Side-chain changes in a minibinder against UPF0102 protein A2557_08610

The target is the UPF0102 protein A2557_08610 from Candidatus Lambdaproteobacteria, or possibly one domain of it. Its site combines a helix bearing both charged and hydrophobic side chains with neighbouring strands and loops.

Target sequence: MGLFSKPKSTPALELGAVGERAAKKHLKAQGYKILESNYRCSLGELDLVATKGEFLVFVEVKTRTQQDPLLQMTKTKVERLRKLGLFYLEEKGIRDLQPRFDVIAVTKDGAKLGLEHLENAF

Starting design, a helical minibinder of 93 residues: MSKKEKKKLKKKLFKELKKEAKKVKKALGSRNKKKAKYIDNFLQMVIDYIEDGDLSAESMERIKDFFIKNIGLQLERALRRQRRKKGKKKKKR

In silico complex, binder last:
Amino acid sequence: MGLFSKPKSTPALELGAVGERAAKKHLKAQGYKILESNYRCSLGELDLVATKGEFLVFVEVKTRTQQDPLLQMTKTKVERLRKLGLFYLEEKGIRDLQPRFDVIAVTKDGAKLGLEHLENAF
Amino acid sequence: MSKKEKKKLKKKLFKELKKEAKKVKKALGSRNKKKAKYIDNFLQMVIDYIEDGDLSAESMERIKDFFIKNIGLQLERALRRQRRKKGKKKKKR
Repeated sequence: MGLFSKPKSTPALELGAVGERAAKKHLKAQGYKILESNYRCSLGELDLVATKGEFLVFVEVKTRTQQDPLLQMTKTKVERLRKLGLFYLEEKGIRDLQPRFDVIAVTKDGAKLGLEHLENAF
Repeated sequence: MSKKEKKKLKKKLFKELKKEAKKVKKALGSRNKKKAKYIDNFLQMVIDYIEDGDLSAESMERIKDFFIKNIGLQLERALRRQRRKKGKKKKKR
């Protein structure tokens, strides 16, 4: 039992999960309804998809510790997310919501989490 | 539709999209910088999708109409808000 029951997670996997949980909690507290977590299709992956008011919001979640630099959005990544967002709208037949891309940056500082929500980031 | 015809259609559509975005941003005025920024981001989203997609002419036209409708709603909401702020001036009774 104990010999095979504890696969070891890496710090990066645990940090990513912490960041995504924090982002979802933040969005719910701010009145968003979450429609998708880790949406995947042939074109790529969307971290979170949510609605609030007239907006359909695609949220990219970025996490780091204070020791690690925050990964920046490359031009190529932004272009791919934009295409994936419009593909999502067409595939779901969504015609009455305004698409928007947000970034939620989560910073782990020991037991503390910092969060910055950048609406309409790109 | 041939590659040449698609390229010509994309060029025409990009001109139309940019013209409508500029028109709406001008009507919004300098007080609506957040909405102007949203329109620029949305415009680039549409351009990126049409440019790299293997879309039919019908799909490209549908996406253009979606964009124009949405930025028109942004303008309408901004104008509605301006009317409400003007209507909040006090009246004596």

The binder faces the site with its second and third helices. All complexes described here are models, and the binding outcomes are predicted from them, not measured. Each design is made from, and compared with, the best so far, called the reference. Swapped residues always belong to the binder.

1. N70→E replaces an asparagine in the third helix that rests against the target's Q98. Predicted binding is much weaker, and the variant finds no reliable placement. A longer, negatively charged side chain probably fits poorly beside this stretch of the target.

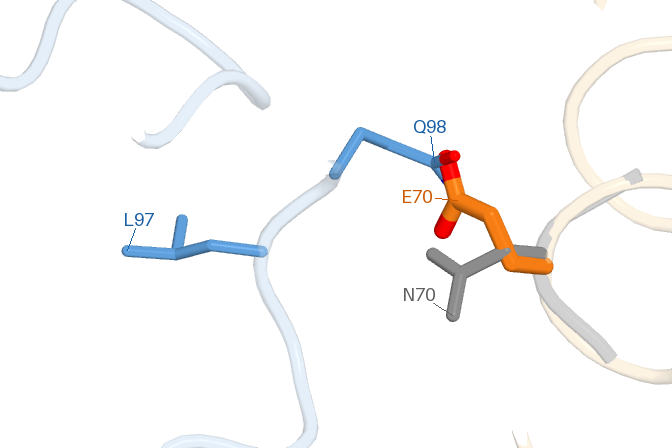
N70→E laid onto the earlier pose near target L97 and Q98, with the old side chain gray, the new one orange and target residues blue. Throughout, dashed lines are the polar contacts of just the one model drawn; the text counts only contacts that most of the models share.

2. Q74→M + R77→F alters the third helix, where Q74 grazes the target's E54 and Q98, and R77 lies against E54. The pair is expected to hurt badly, and the binding mode becomes uncertain. Hydrophobic side chains may suit this polar patch poorly, though neither swap is isolated.

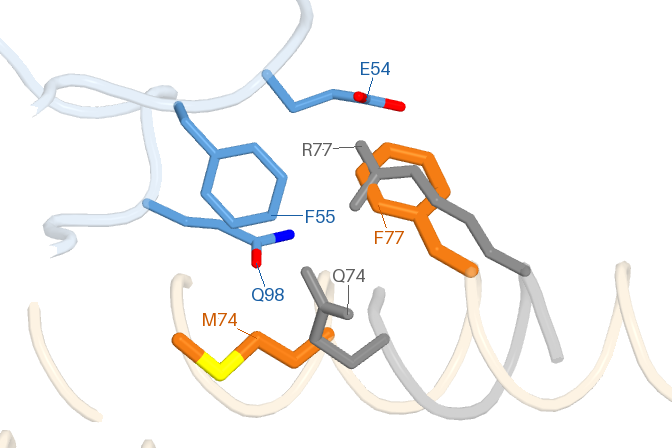
Q74→M + R77→F with target E54, F55 and Q98.

3. K34→Q + M45→D changes the second helix. K34 has no lasting target contact, whereas M45 nestles among the target's R82, G85, L86, P99 and F101. This design is expected to be a far weaker binder, with no dependable pose. Burying a carboxylate in that largely nonpolar pocket is the likelier cause.

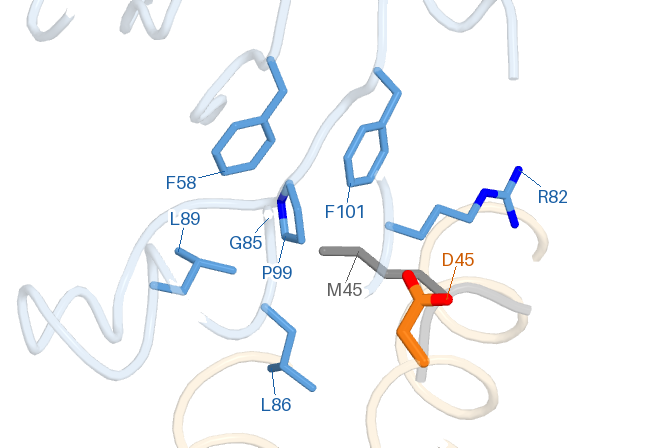
M45→D with target R82, G85, L86, P99 and F101.

4. D52→W replaces a second-helix aspartate that touches the target's K83. The swap is expected to help, and the design becomes the reference. Tryptophan also lies against K83, and its broad ring plausibly covers the lysine's hydrocarbon stem better than a short acid can.

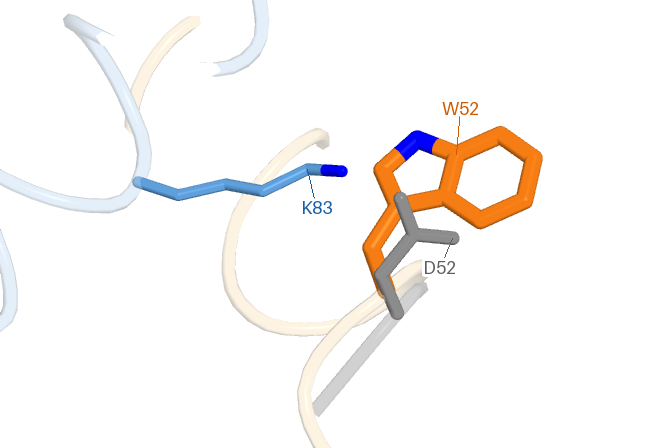
D52→W with target K83.

5. I63→H + N70→L changes the third helix. In the new reference, I63 leans on the target's E90, and N70 hydrogen-bonds to the backbone of target R95 and L97. Predicted binding is much weaker. H63 meets L86 and hydrogen-bonds to E90, while L70 merely touches D96. The binder's L73, R77 and R81 also lose contacts with target D96 or E54. Leucine's side chain cannot hydrogen-bond, which may loosen this helix, but the histidine could share the blame.

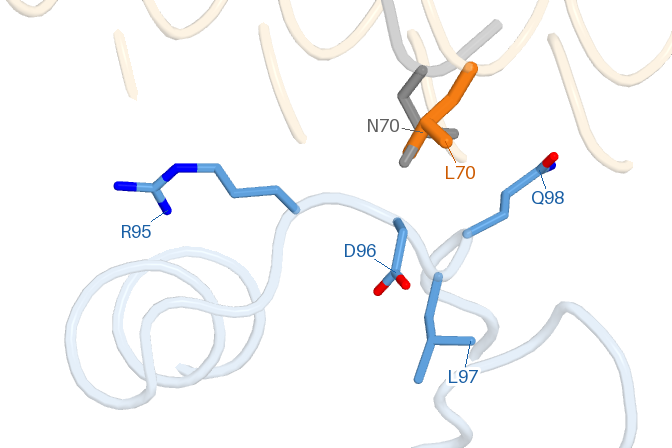
N70→L with target R95, D96, L97 and Q98.

6. Y49→K replaces a second-helix tyrosine spread across the target's K83, L86 and F87. It is expected to hurt severely, and the complex is no longer modelled with confidence. Lysine probably covers the hydrophobic surface poorly while bringing a like charge close to K83.

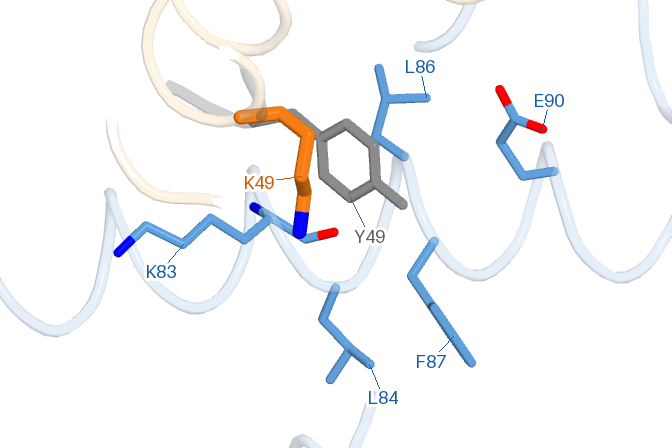
Y49→K laid onto the earlier pose near target K83, L86 and F87.

7. K35→R + M45→V alters a lysine salt-bridged to the target's E54 and the methionine in the pocket. Predicted binding is about the same, so the reference stays. R35 makes no persistent contact, while V45 still reaches target R82, L86 and F101. The binder's Y38 and Y49 gain contacts with target P99 and E90 respectively, but its N70 loses the backbone hydrogen bonds and L73 leaves target D96. The pocket appears to accept a smaller residue that remains hydrophobic.

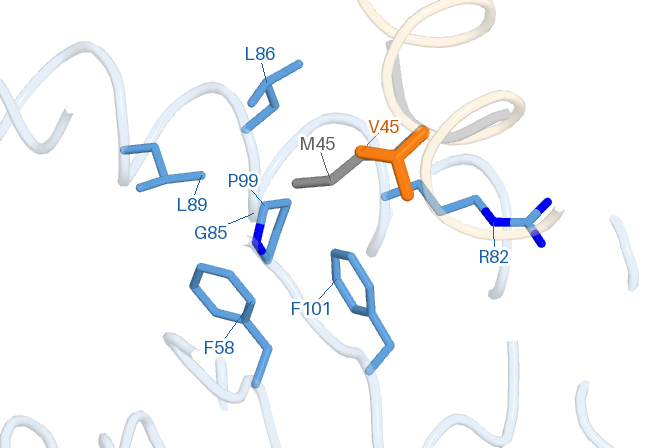
M45→V with target R82, G85, L86, P99 and F101.

8. K89→G removes a third-helix side chain that has no regular contact with the target. It is expected to make little difference and is not retained. Glycine makes no lasting contact either, consistent with a position outside the interface.

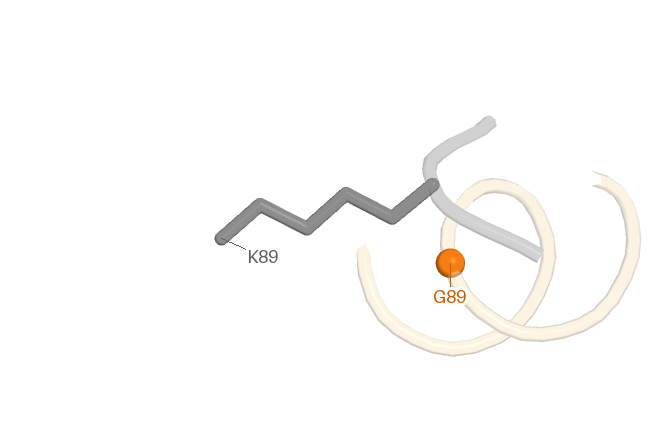
K89→G, with no target residue close enough to be drawn.

9. N70→Y replaces the asparagine bonded to the backbone of target R95 and L97. The design is expected to be a much weaker binder. Tyrosine touches R95 and hydrogen-bonds to Q98, but the backbone bonds are gone. The binder's F42 gains contacts with target L86 and L89, while its N41, Q44 and W52 lose packing and its K69 sits near the like-charged target R95. The bulky ring seems to shift the whole binder.

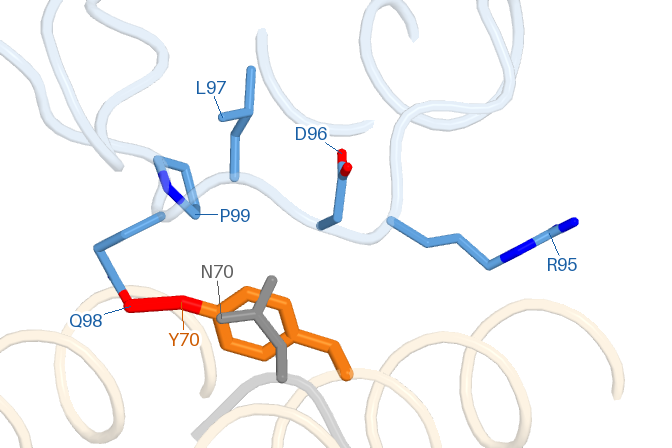
N70→Y with target R95, D96, L97 and Q98.

10. F42→Y + D48→E changes the second helix, where F42 rests on the target's P99 and D48 forms a salt bridge with its R82. Together the swaps are expected to hurt greatly. Both interactions survive, but E48 now reaches the target's negatively charged E79, and the binder's N70 and L73 lose their hold on the target. Repulsion from the longer acid is a plausible cause, although the added hydroxyl at 42 may contribute.

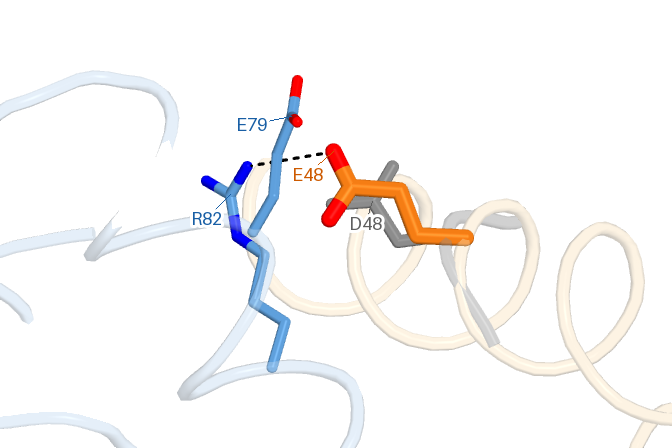
D48→E with target E79 and R82.

11. Y38→N + D48→N replaces a second-helix tyrosine lying against the target's F55, R100 and N120, along with the aspartate paired with target R82. Predicted binding is weaker. N38 touches Q98 and hydrogen-bonds to N120 but no longer covers F55 or R100, and N48 only brushes E79, R82 and K83. Either the lost packing or the lost salt bridge could be responsible.

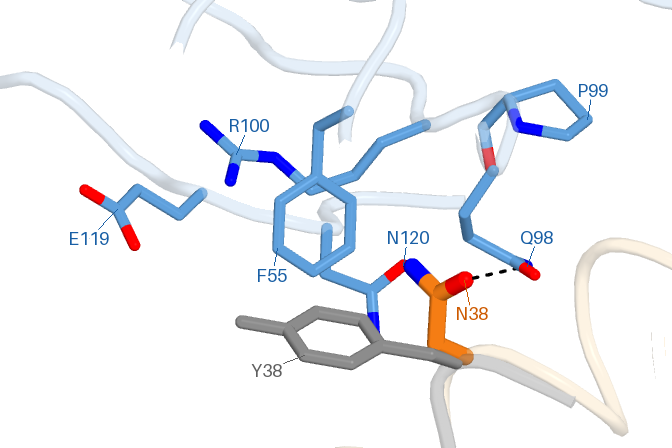
Y38→N with target F55, Q98, R100 and N120.

12. Y49→L + R77→L replaces the tyrosine on the target's K83, L86 and F87, and an arginine that hydrogen-bonds to the backbone of target D96. A far weaker binder is expected, and no trustworthy pose emerges. Leucine may be too small at 49 and too nonpolar at 77, but the effects cannot be separated.

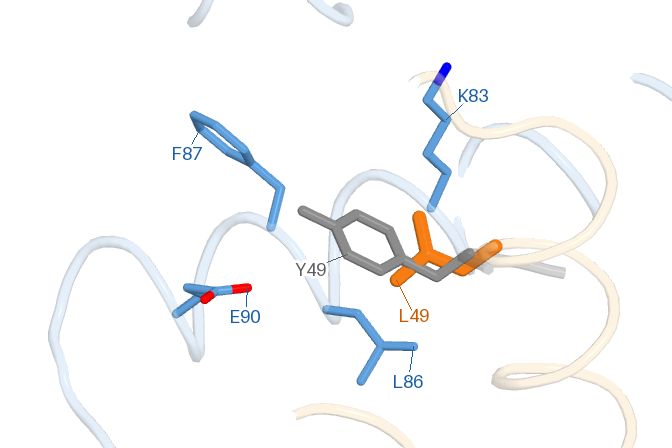
Y49→L with target K83, L86, F87 and E90.

13. K37→R + Y38→L changes a lysine that skims the target's N120 and the tyrosine against target F55, R100 and N120. Predicted binding is stronger, and both swaps join W52 in the reference. R37 remains peripheral, while L38 keeps those partners and adds Q98; the binder's I63 leaves target E90. A snugger hydrophobic fit at 38 is a reasonable explanation, though arginine's share is unknown.

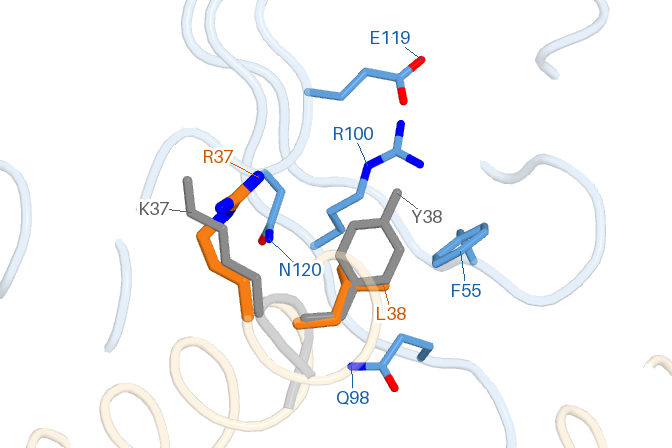
K37→R + Y38→L with target F55, Q98, R100 and N120.

14. N41→K + L73→H replaces a second-helix asparagine that hydrogen-bonds to the target's N120 and touches its F122, and a third-helix leucine against target D96. The combination is expected to hurt heavily, leaving the binder's position unresolved. A long, charged lysine may not reproduce the asparagine's close fit, although H73 could also be at fault.

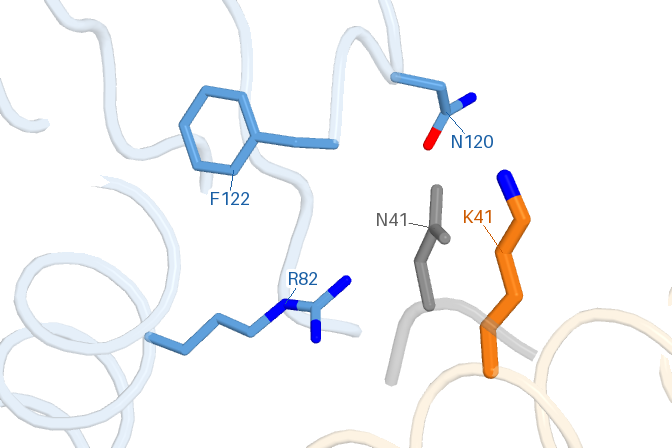
N41→K with target R82, N120 and F122.

15. E16→L + F66→L alters a first-helix glutamate with no stable target contact and a third-helix phenylalanine against the target's R95. Predicted binding is essentially unchanged, and neither swap is kept. L16 stays out of the interface, and L66 only grazes target E90 and I94. New contacts from the binder's M45 to target L89, and from its Q74 to the target's D96 backbone, may offset the lost ring.

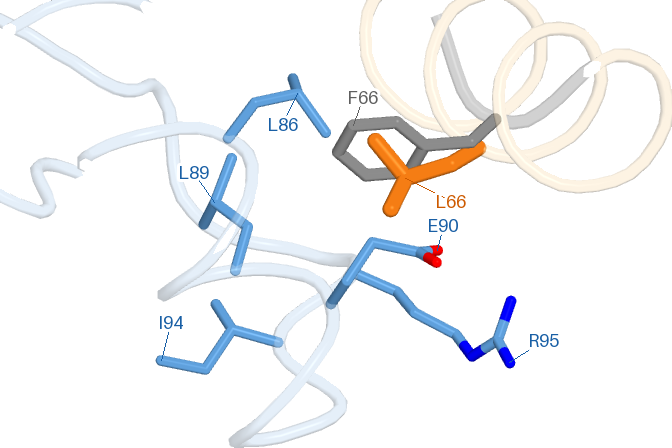
F66→L with target E90, I94 and R95.

16. M45→N + F66→E replaces the pocket methionine and the phenylalanine beside the target's R95. This design is expected to be a much weaker binder, and it settles into no clear pose. Both positions tolerated smaller hydrophobic residues, which suggests that polarity at one or both is the problem.

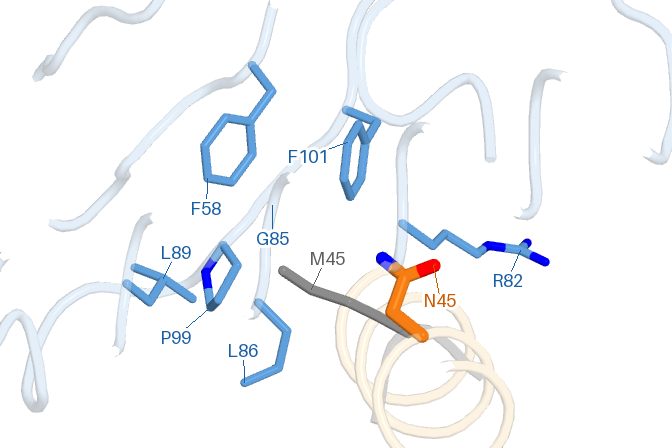
M45→N laid onto the earlier pose near target R82, G85, L86, P99 and F101.

The best design overall is design 13, which carries K37→R + Y38→L + D52→W. Its interface is modelled with confidence, and its predicted binding is far stronger than that of the starting design.

Final sequence: MSKKEKKKLKKKLFKELKKEAKKVKKALGSRNKKKARLIDNFLQMVIDYIEWGDLSAESMERIKDFFIKNIGLQLERALRRQRRKKGKKKKKR

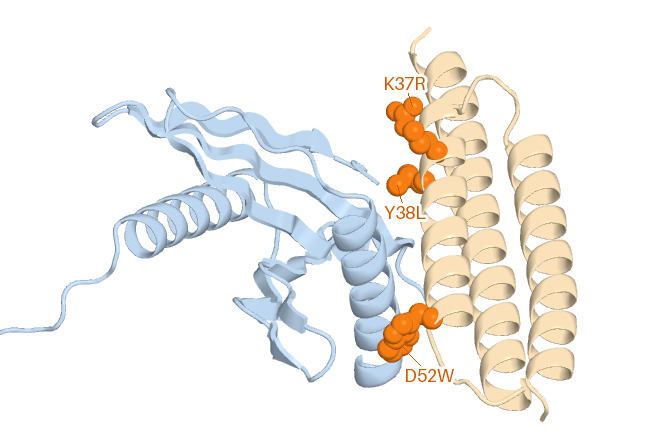
The whole final complex, with the target pale blue, the binder pale orange and the side chains that differ from the start as orange spheres.

The predictions favor a binder whose second helix lays hydrophobic side chains along the site. Position 45 takes methionine, or apparently valine, in the pocket around target L86 and F101. Aromatic residues suit position 49, over target L86 and F87, and position 52, where tryptophan against target K83 is the only gain traced to a single swap. Leucine at 38, introduced with R37, fits against target F55 and Q98, while F42 covers target P99.

Around this core, the predictions favor short polar side chains: D48 paired with target R82, N41 bonded to target N120, and N70 against the backbone of target R95 and L97. Further along the third helix, L73 meets target D96, and R77 and R81 complement target E54. Support for many of these choices comes from paired swaps and is therefore tentative. The changes to avoid are polar residues at 45, lysine at 49, larger or charged residues at 70, and probably a longer acid at 48 or hydrophobic residues at 77.